Editing a minibinder against a PAAR motif protein

The target was a PAAR motif protein from Burkholderiaceae.

Target sequence: MRDISGRDVAREGDTTDHGGTVTEGASDYTQLGIPVALDGHLVECPKCGGTYPIIATGSMTHKGKRVAYLGDKTACGAVLMRRV

Starting binder sequence: GRKILKKLILYLKGGGYFSAIIFEENDRLWLEISFAEKGEPAEESFKIPLDAYDEFEENFKEHEDMRKFFRELRKLLQ

Folding the sequences together gives this model.
């Protein structure tokens, strides 16, 4: 499924290719009822041993923070992906 | 829950639609935008506070169909 811009937004509960999980999202910006993740939102990463912020590089923003999309990376280099 | 205040549907060439509802929930005004392919229920939706509308619209300024949709939606906000 796609956002209106043709890309899938990342959301709280999404996973990473390091086996991590997005633990934050904007409570006032939801997609199908799930909070959308923004730049700086935290991701727990078992491979790297800690929490790491999302580095969002797209142009879409919410309240001044960039919206994260699937394919964006965290500070530890993990790539965001849809949870299963 | 929600008290629907206004609603818009814009049908696209080739099938499908964009729709929006403006509603009140928990003493706040919200905008929910959905889109779907022809013959399908809405598969995607976004819910944002109505006060974030201008920023949301700006994010889609490069999308021709979305500009038409937002033009119609802004008429409802007046």
């Amino acid at each position: 499924m796609r956002d209106i811009s043709g890309r899938d937004v990342a959301r709280e509960g999404d996973t990473t290719d390091h086996g991590g999980t997005v633990t934050e999202g904007a409570s006032d910006y939801t997609q199908l009822g799930i909070p959308v993740a923004l730049d700086g939102h935290l991701v727990e990463c078992p491979k790297c041993g800690g929490t790491y912020p999302i580095i969002a590089t797209g142009s879409m923003t919410h309240k001044g923070k960039r919206v994260a999309y699937l394919g964006d990376k965290t500070a530890c280099g993990a790539v965001l992906m849809r949870r299963v | 829950g929600r008290k629907i205040l206004k609603k818009l549907i814009l049908y696209l060439k080739g099938g499908g639609y964009f729709s929006a509802i403006i509603f009140e929930e928990n003493d706040r005004l919200w905008l929910e935008i959905s889109f779907a392919e022809k013959g399908e229920p809405a598969e995607e939706s976004f819910k944002i506070p109505l006060d974030a509308y201008d920023e949301f619209e700006e994010n889609f300024k490069e999308h021709e169909d979305m500009r038409k949709f937002f033009r119609e939606l802004r008429k409802l906000l007046q």

All structures and effects of edits were inferred from computational predictions rather than measured.

The first mutant carried F35->W in the binder's third strand, where phenylalanine rested against target I4. With this edit, predicted binding held steady. Tryptophan kept that contact and also reached target M1, apparently to little benefit, so the starting design remained the running best.

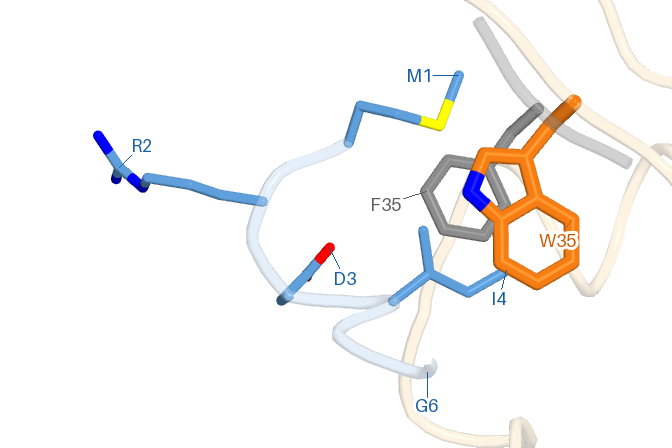
Binder edit F35->W near target M1, D3 and I4, with the old side chain gray, the new one orange and target residues blue. Only one of the repeated predictions is pictured each time, with dashes for its possible hydrogen bonds; the discussion ignores those that don't recur across predictions.

F35->Y added a hydroxyl to the same ring beside target I4. For this mutant, modelled association was on par with the running best. Tyrosine only grazed target M1 and no longer lay against I4, suggesting that this packing was dispensable. The edit was not kept.

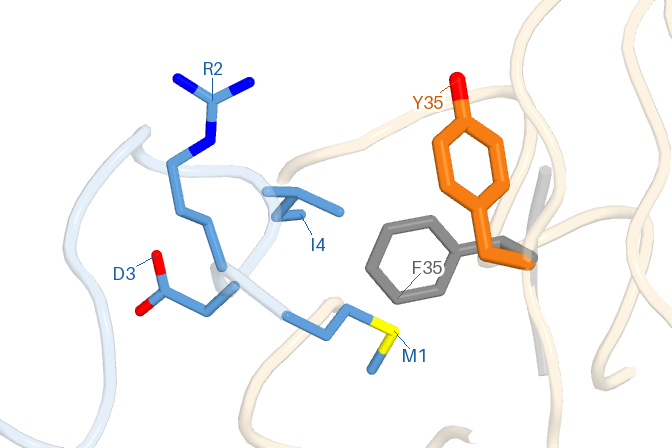
Binder edit F35->Y beside target M1 through I4.

E55->Q altered the binder's first helix. The glutamate lay against target T61 and H62, hydrogen bonding to T61 and to the backbone of target K63 and G64. The mutant's predicted binding underperformed the running best, and it could not be placed reliably on the target. Glutamine is similar in size but neutral, so the charge probably mattered: a carboxylate is a strong acceptor for backbone NH groups.

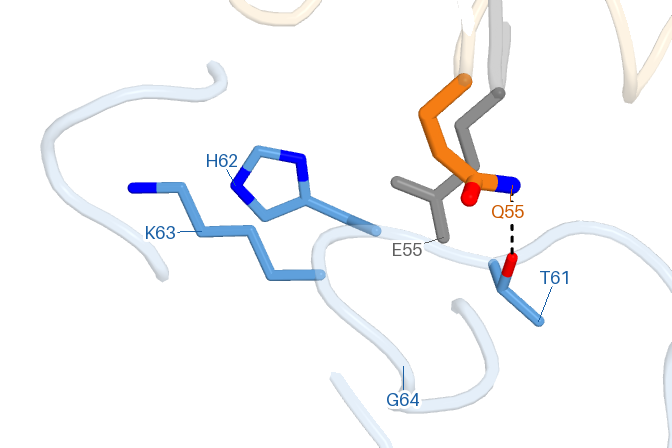
Binder edit E55->Q beside target T61 through G64.

E55->N replaced the same hydrogen-bonding glutamate with a shorter amide. This binder was expected to bind less avidly than the running best. No dependable arrangement of the complex emerged, and asparagine plausibly lacked both the charge and the reach to engage the target loop.

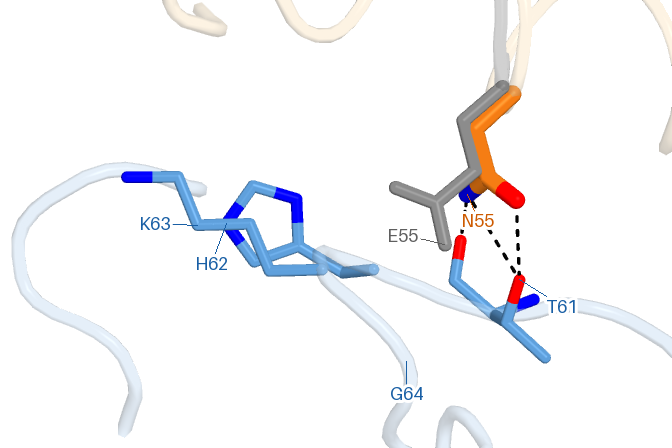
Binder edit E55->N with target T61, H62, K63 and G64.

E43->P put a rigid residue in a binder loop, where glutamate only brushed target L32. The prediction flagged it as possibly neutral for affinity. Proline touched L32 just as lightly, as might be expected at the edge of an interface, and the edit was set aside.

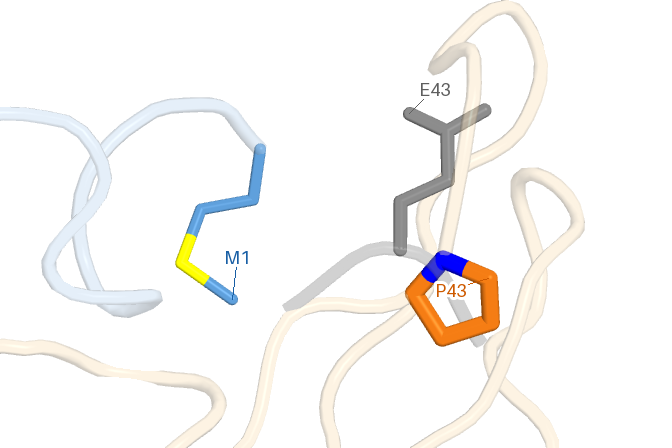
Binder edit E43->P shown with target M1.

F60->R changed a first-helix phenylalanine that nestled against target I4 and M60. With this edit, predicted binding weakened, and the binder's placement became uncertain. A flexible, charged side chain was probably a poor substitute for a ring among these hydrophobic partners.

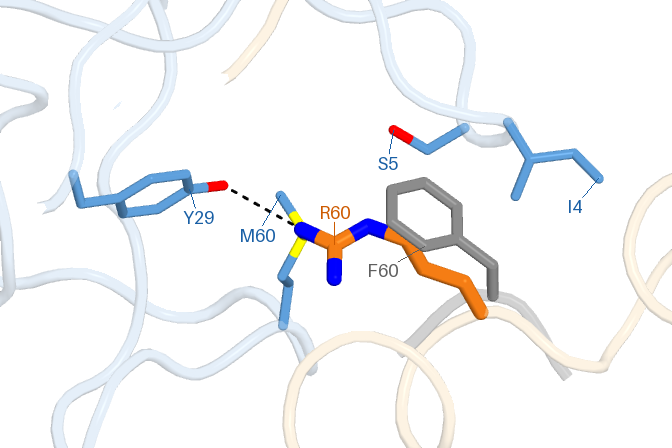
Binder edit F60->R among target I4, S5, Y29 and M60.

F35->D exchanged the binder ring lying on target I4 for a small acid. Computed association was level with the running best. Aspartate made no consistent contact with the target, further evidence that the starting design depended little on this side chain. F35 stayed.

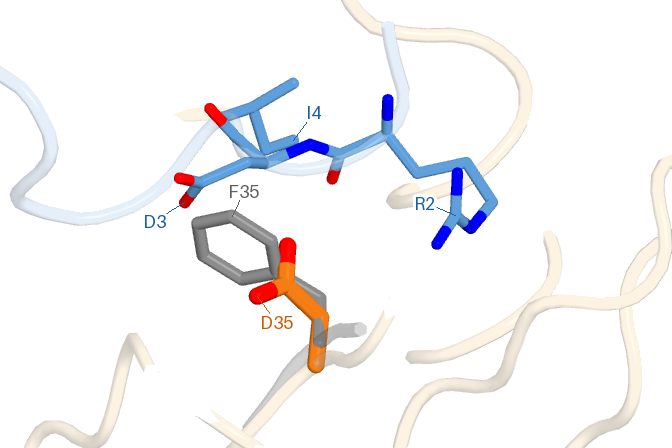
Binder edit F35->D near target R2, D3 and I4.

E55->Y put an aromatic ring in place of the glutamate that bonded to the target's T61 to G64 loop. Predicted binding fell short of the running best, with no trustworthy pose to inspect. As with the two amides, the missing carboxylate was the likely cause, perhaps compounded here by bulk.

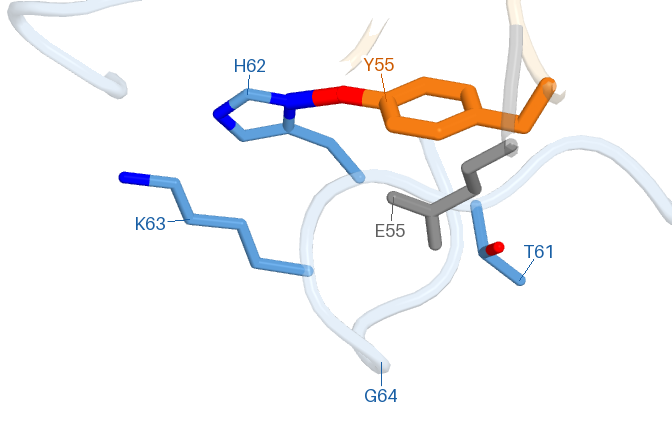
Binder edit E55->Y beside target T61 through G64.

E43->G removed the binder side chain that skimmed target L32. This edit left modelled binding essentially as it was. Glycine remained in marginal contact with L32. Since neither a rigid nor a flexible residue mattered, the position seemed to contribute little, and E43 was retained.

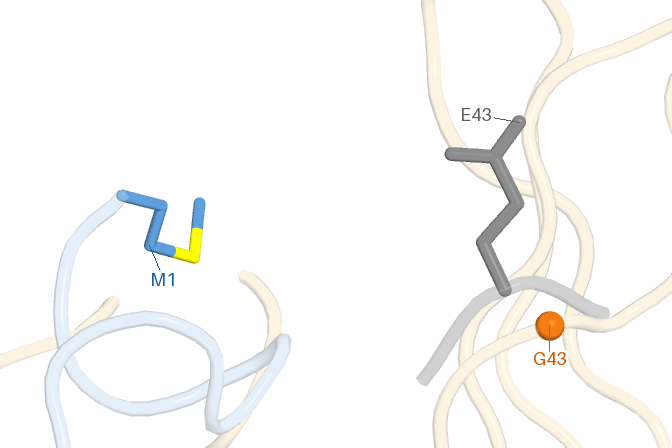
Binder edit E43->G shown with target M1.

E37->R reversed the charge of a binder loop residue that had no stable contact with the target. The mutant was expected to bind far more avidly than the running best, and it took over that role. Arginine hydrogen bonded to the backbone of target I4. Elsewhere, binder F60 gained packing against target D3, while binder F56 lost its contact with target Y29. The long hydrogen-bond donor probably helped secure the target's N-terminal loop, and removing a negative charge near target D3 may also have helped.

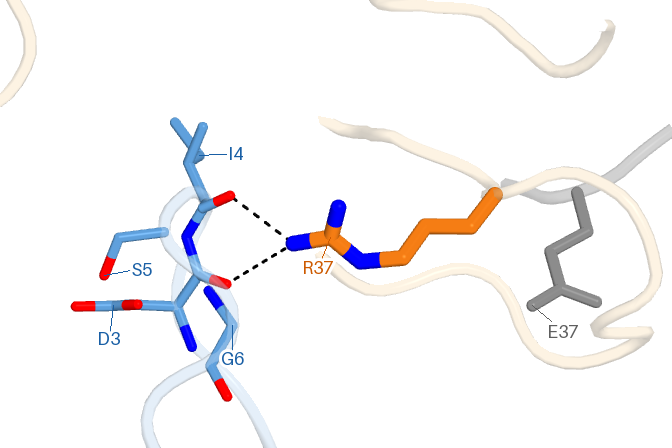
Binder edit E37->R beside target D3, I4, S5 and G6.

With R37 carried forward, F60->Y added a hydroxyl to the binder ring that now touched target D3, I4, S5 and M60. The prediction flagged a possible affinity loss. Tyrosine kept only I4 and M60 as partners, and binder R37 lost its bond to the target backbone. The site seemed to want a wholly nonpolar side chain, which would also account for the earlier result with arginine.

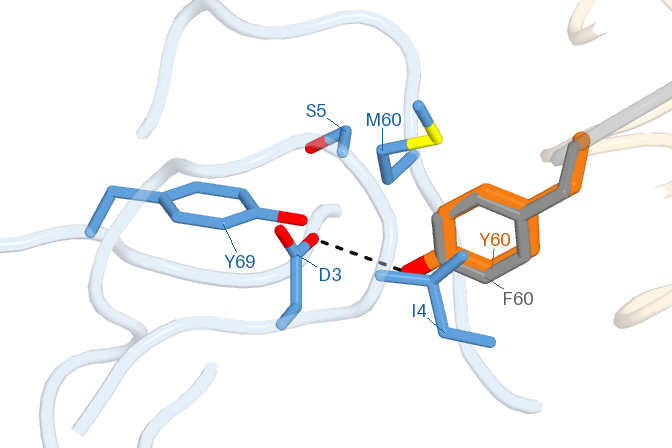
Binder edit F60->Y among target D3, I4, S5, M60 and Y69.

R28->K + E55->H changed two binder residues. R28, in the third strand, sat near the similarly charged target K63, while E55 held the target's T61 to G64 loop. With these edits, predicted binding weakened sharply, and no reliable pose remained. Lysine preserved the positive charge, whereas histidine removed the carboxylate. The earlier E55 mutants made histidine the likelier cause, although neither edit was tested alone.

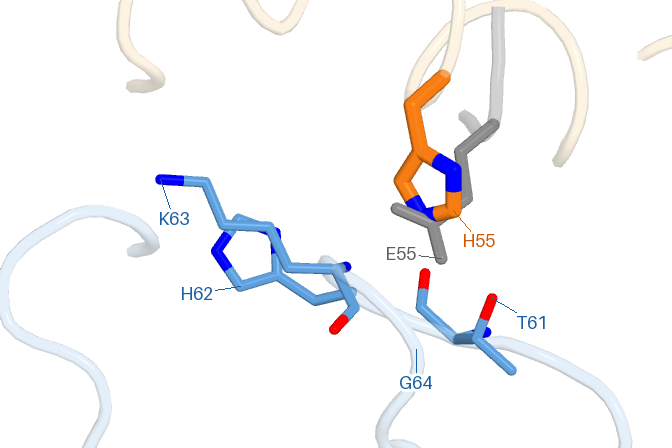
Binder edit E55->H beside target T61 through G64.

F35->R replaced a binder ring that by now lay against target D3 and I4. Modelled association was disfavored relative to the running best. Arginine scarcely reached I4, binder D51 lost its salt bridge to target K63, and binder F60 lost contact with target D3. Because aspartate had been tolerated here, losing the ring was an incomplete explanation. A second positive charge near binder R37 may have unsettled the interface, or the ring may have mattered more once R37 was present.

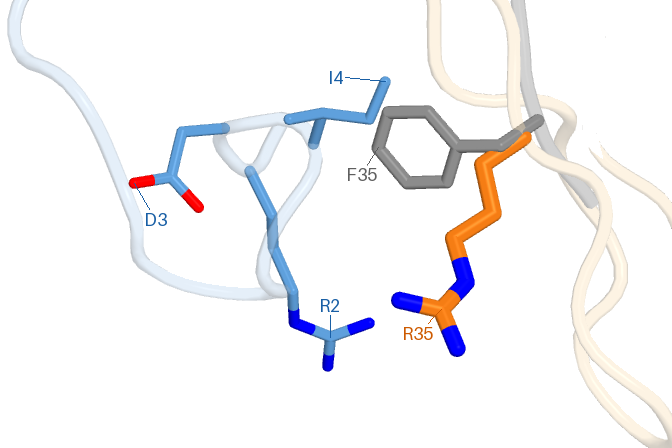
Binder edit F35->R near target R2, D3 and I4.

I48->L reshaped a side chain in the binder's fourth strand that leaned on target Y29. The mutant's predicted binding far outperformed the running best, and L48 was carried forward with R37. Leucine leaned on the same tyrosine, so the contacts did not explain the gain. Moving the branch point farther from the backbone may have allowed a better fit.

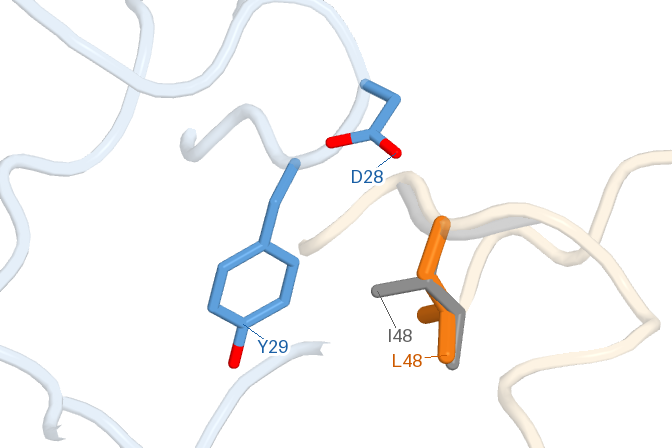
Binder edit I48->L beside target D28 and Y29.

H63->F + M66->A altered a binder loop histidine that touched target S5 and a second-helix methionine that touched target I4. Together, the edits strengthened predicted binding, and both joined the running best. Binder F63 spread across target I4, S5 and M60, while A66 hardly met I4. Binder E44 also gained packing against target R2. The ring may have extended the hydrophobic patch while alanine made room, but neither edit could be credited separately.

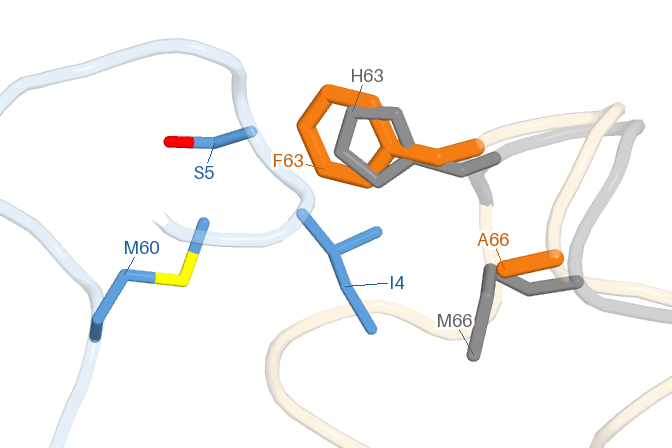
Binder edits H63->F + M66->A around target I4, S5 and M60.

F46->R replaced a fourth-strand ring surrounded by target R2, D3, V9, Y29 and Q31. This binder was expected to bind far less avidly than the running best, and its position on the target could not be settled. Arginine probably sacrificed broad aromatic packing and brought a charge into a site that suited a nonpolar group.

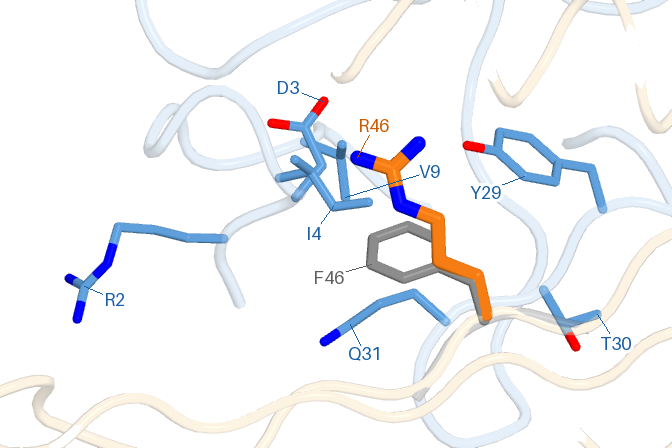
Binder edit F46->R, laid onto the earlier design's pose, among target R2, D3, V9, Y29 and Q31.

The best design overall carried E37->R + I48->L + H63->F + M66->A. It had a confidently modelled interface and was predicted to bind far better than the starting design.

Final binder sequence: GRKILKKLILYLKGGGYFSAIIFEENDRLWLEISFARKGEPAEESFKLPLDAYDEFEENFKEFEDARKFFRELRKLLQ

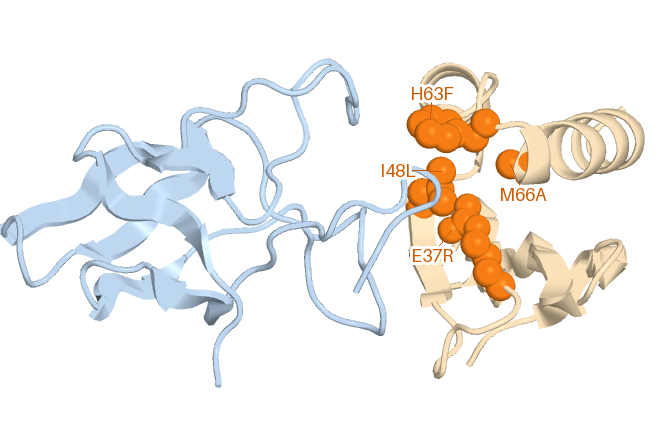
The whole final complex, with the target pale blue, the binder pale orange and side chains that differ from the start as orange spheres.

The predictions favored a binder that surrounded the target's hydrophobic loop residues with nonpolar side chains. Binder F46 covered target V9 and Y29, leucine outdid isoleucine at binder position 48 against that same tyrosine, and binder F60 and F63 covered target I4 and M60, with F63 tested only alongside A66. Binder F18, F35 and F56 completed the aromatic cluster around target I4.

The favored designs also engaged the target's backbone. They had glutamate at binder position 55 for the target's T61 to G64 loop, and arginine at binder position 37 for target I4. The best design retained backbone pairing from binder S45 and K47 to target L32 and T30, and the salt bridge from binder D51 to target K63, although those positions were never edited.

Binder position 43 tolerated both edits tried, and position 35 tolerated several before R37 was introduced. The predictions argued against replacing binder E55, putting arginine at 46 or 60, adding a hydroxyl to F60, or placing arginine at 35 alongside R37.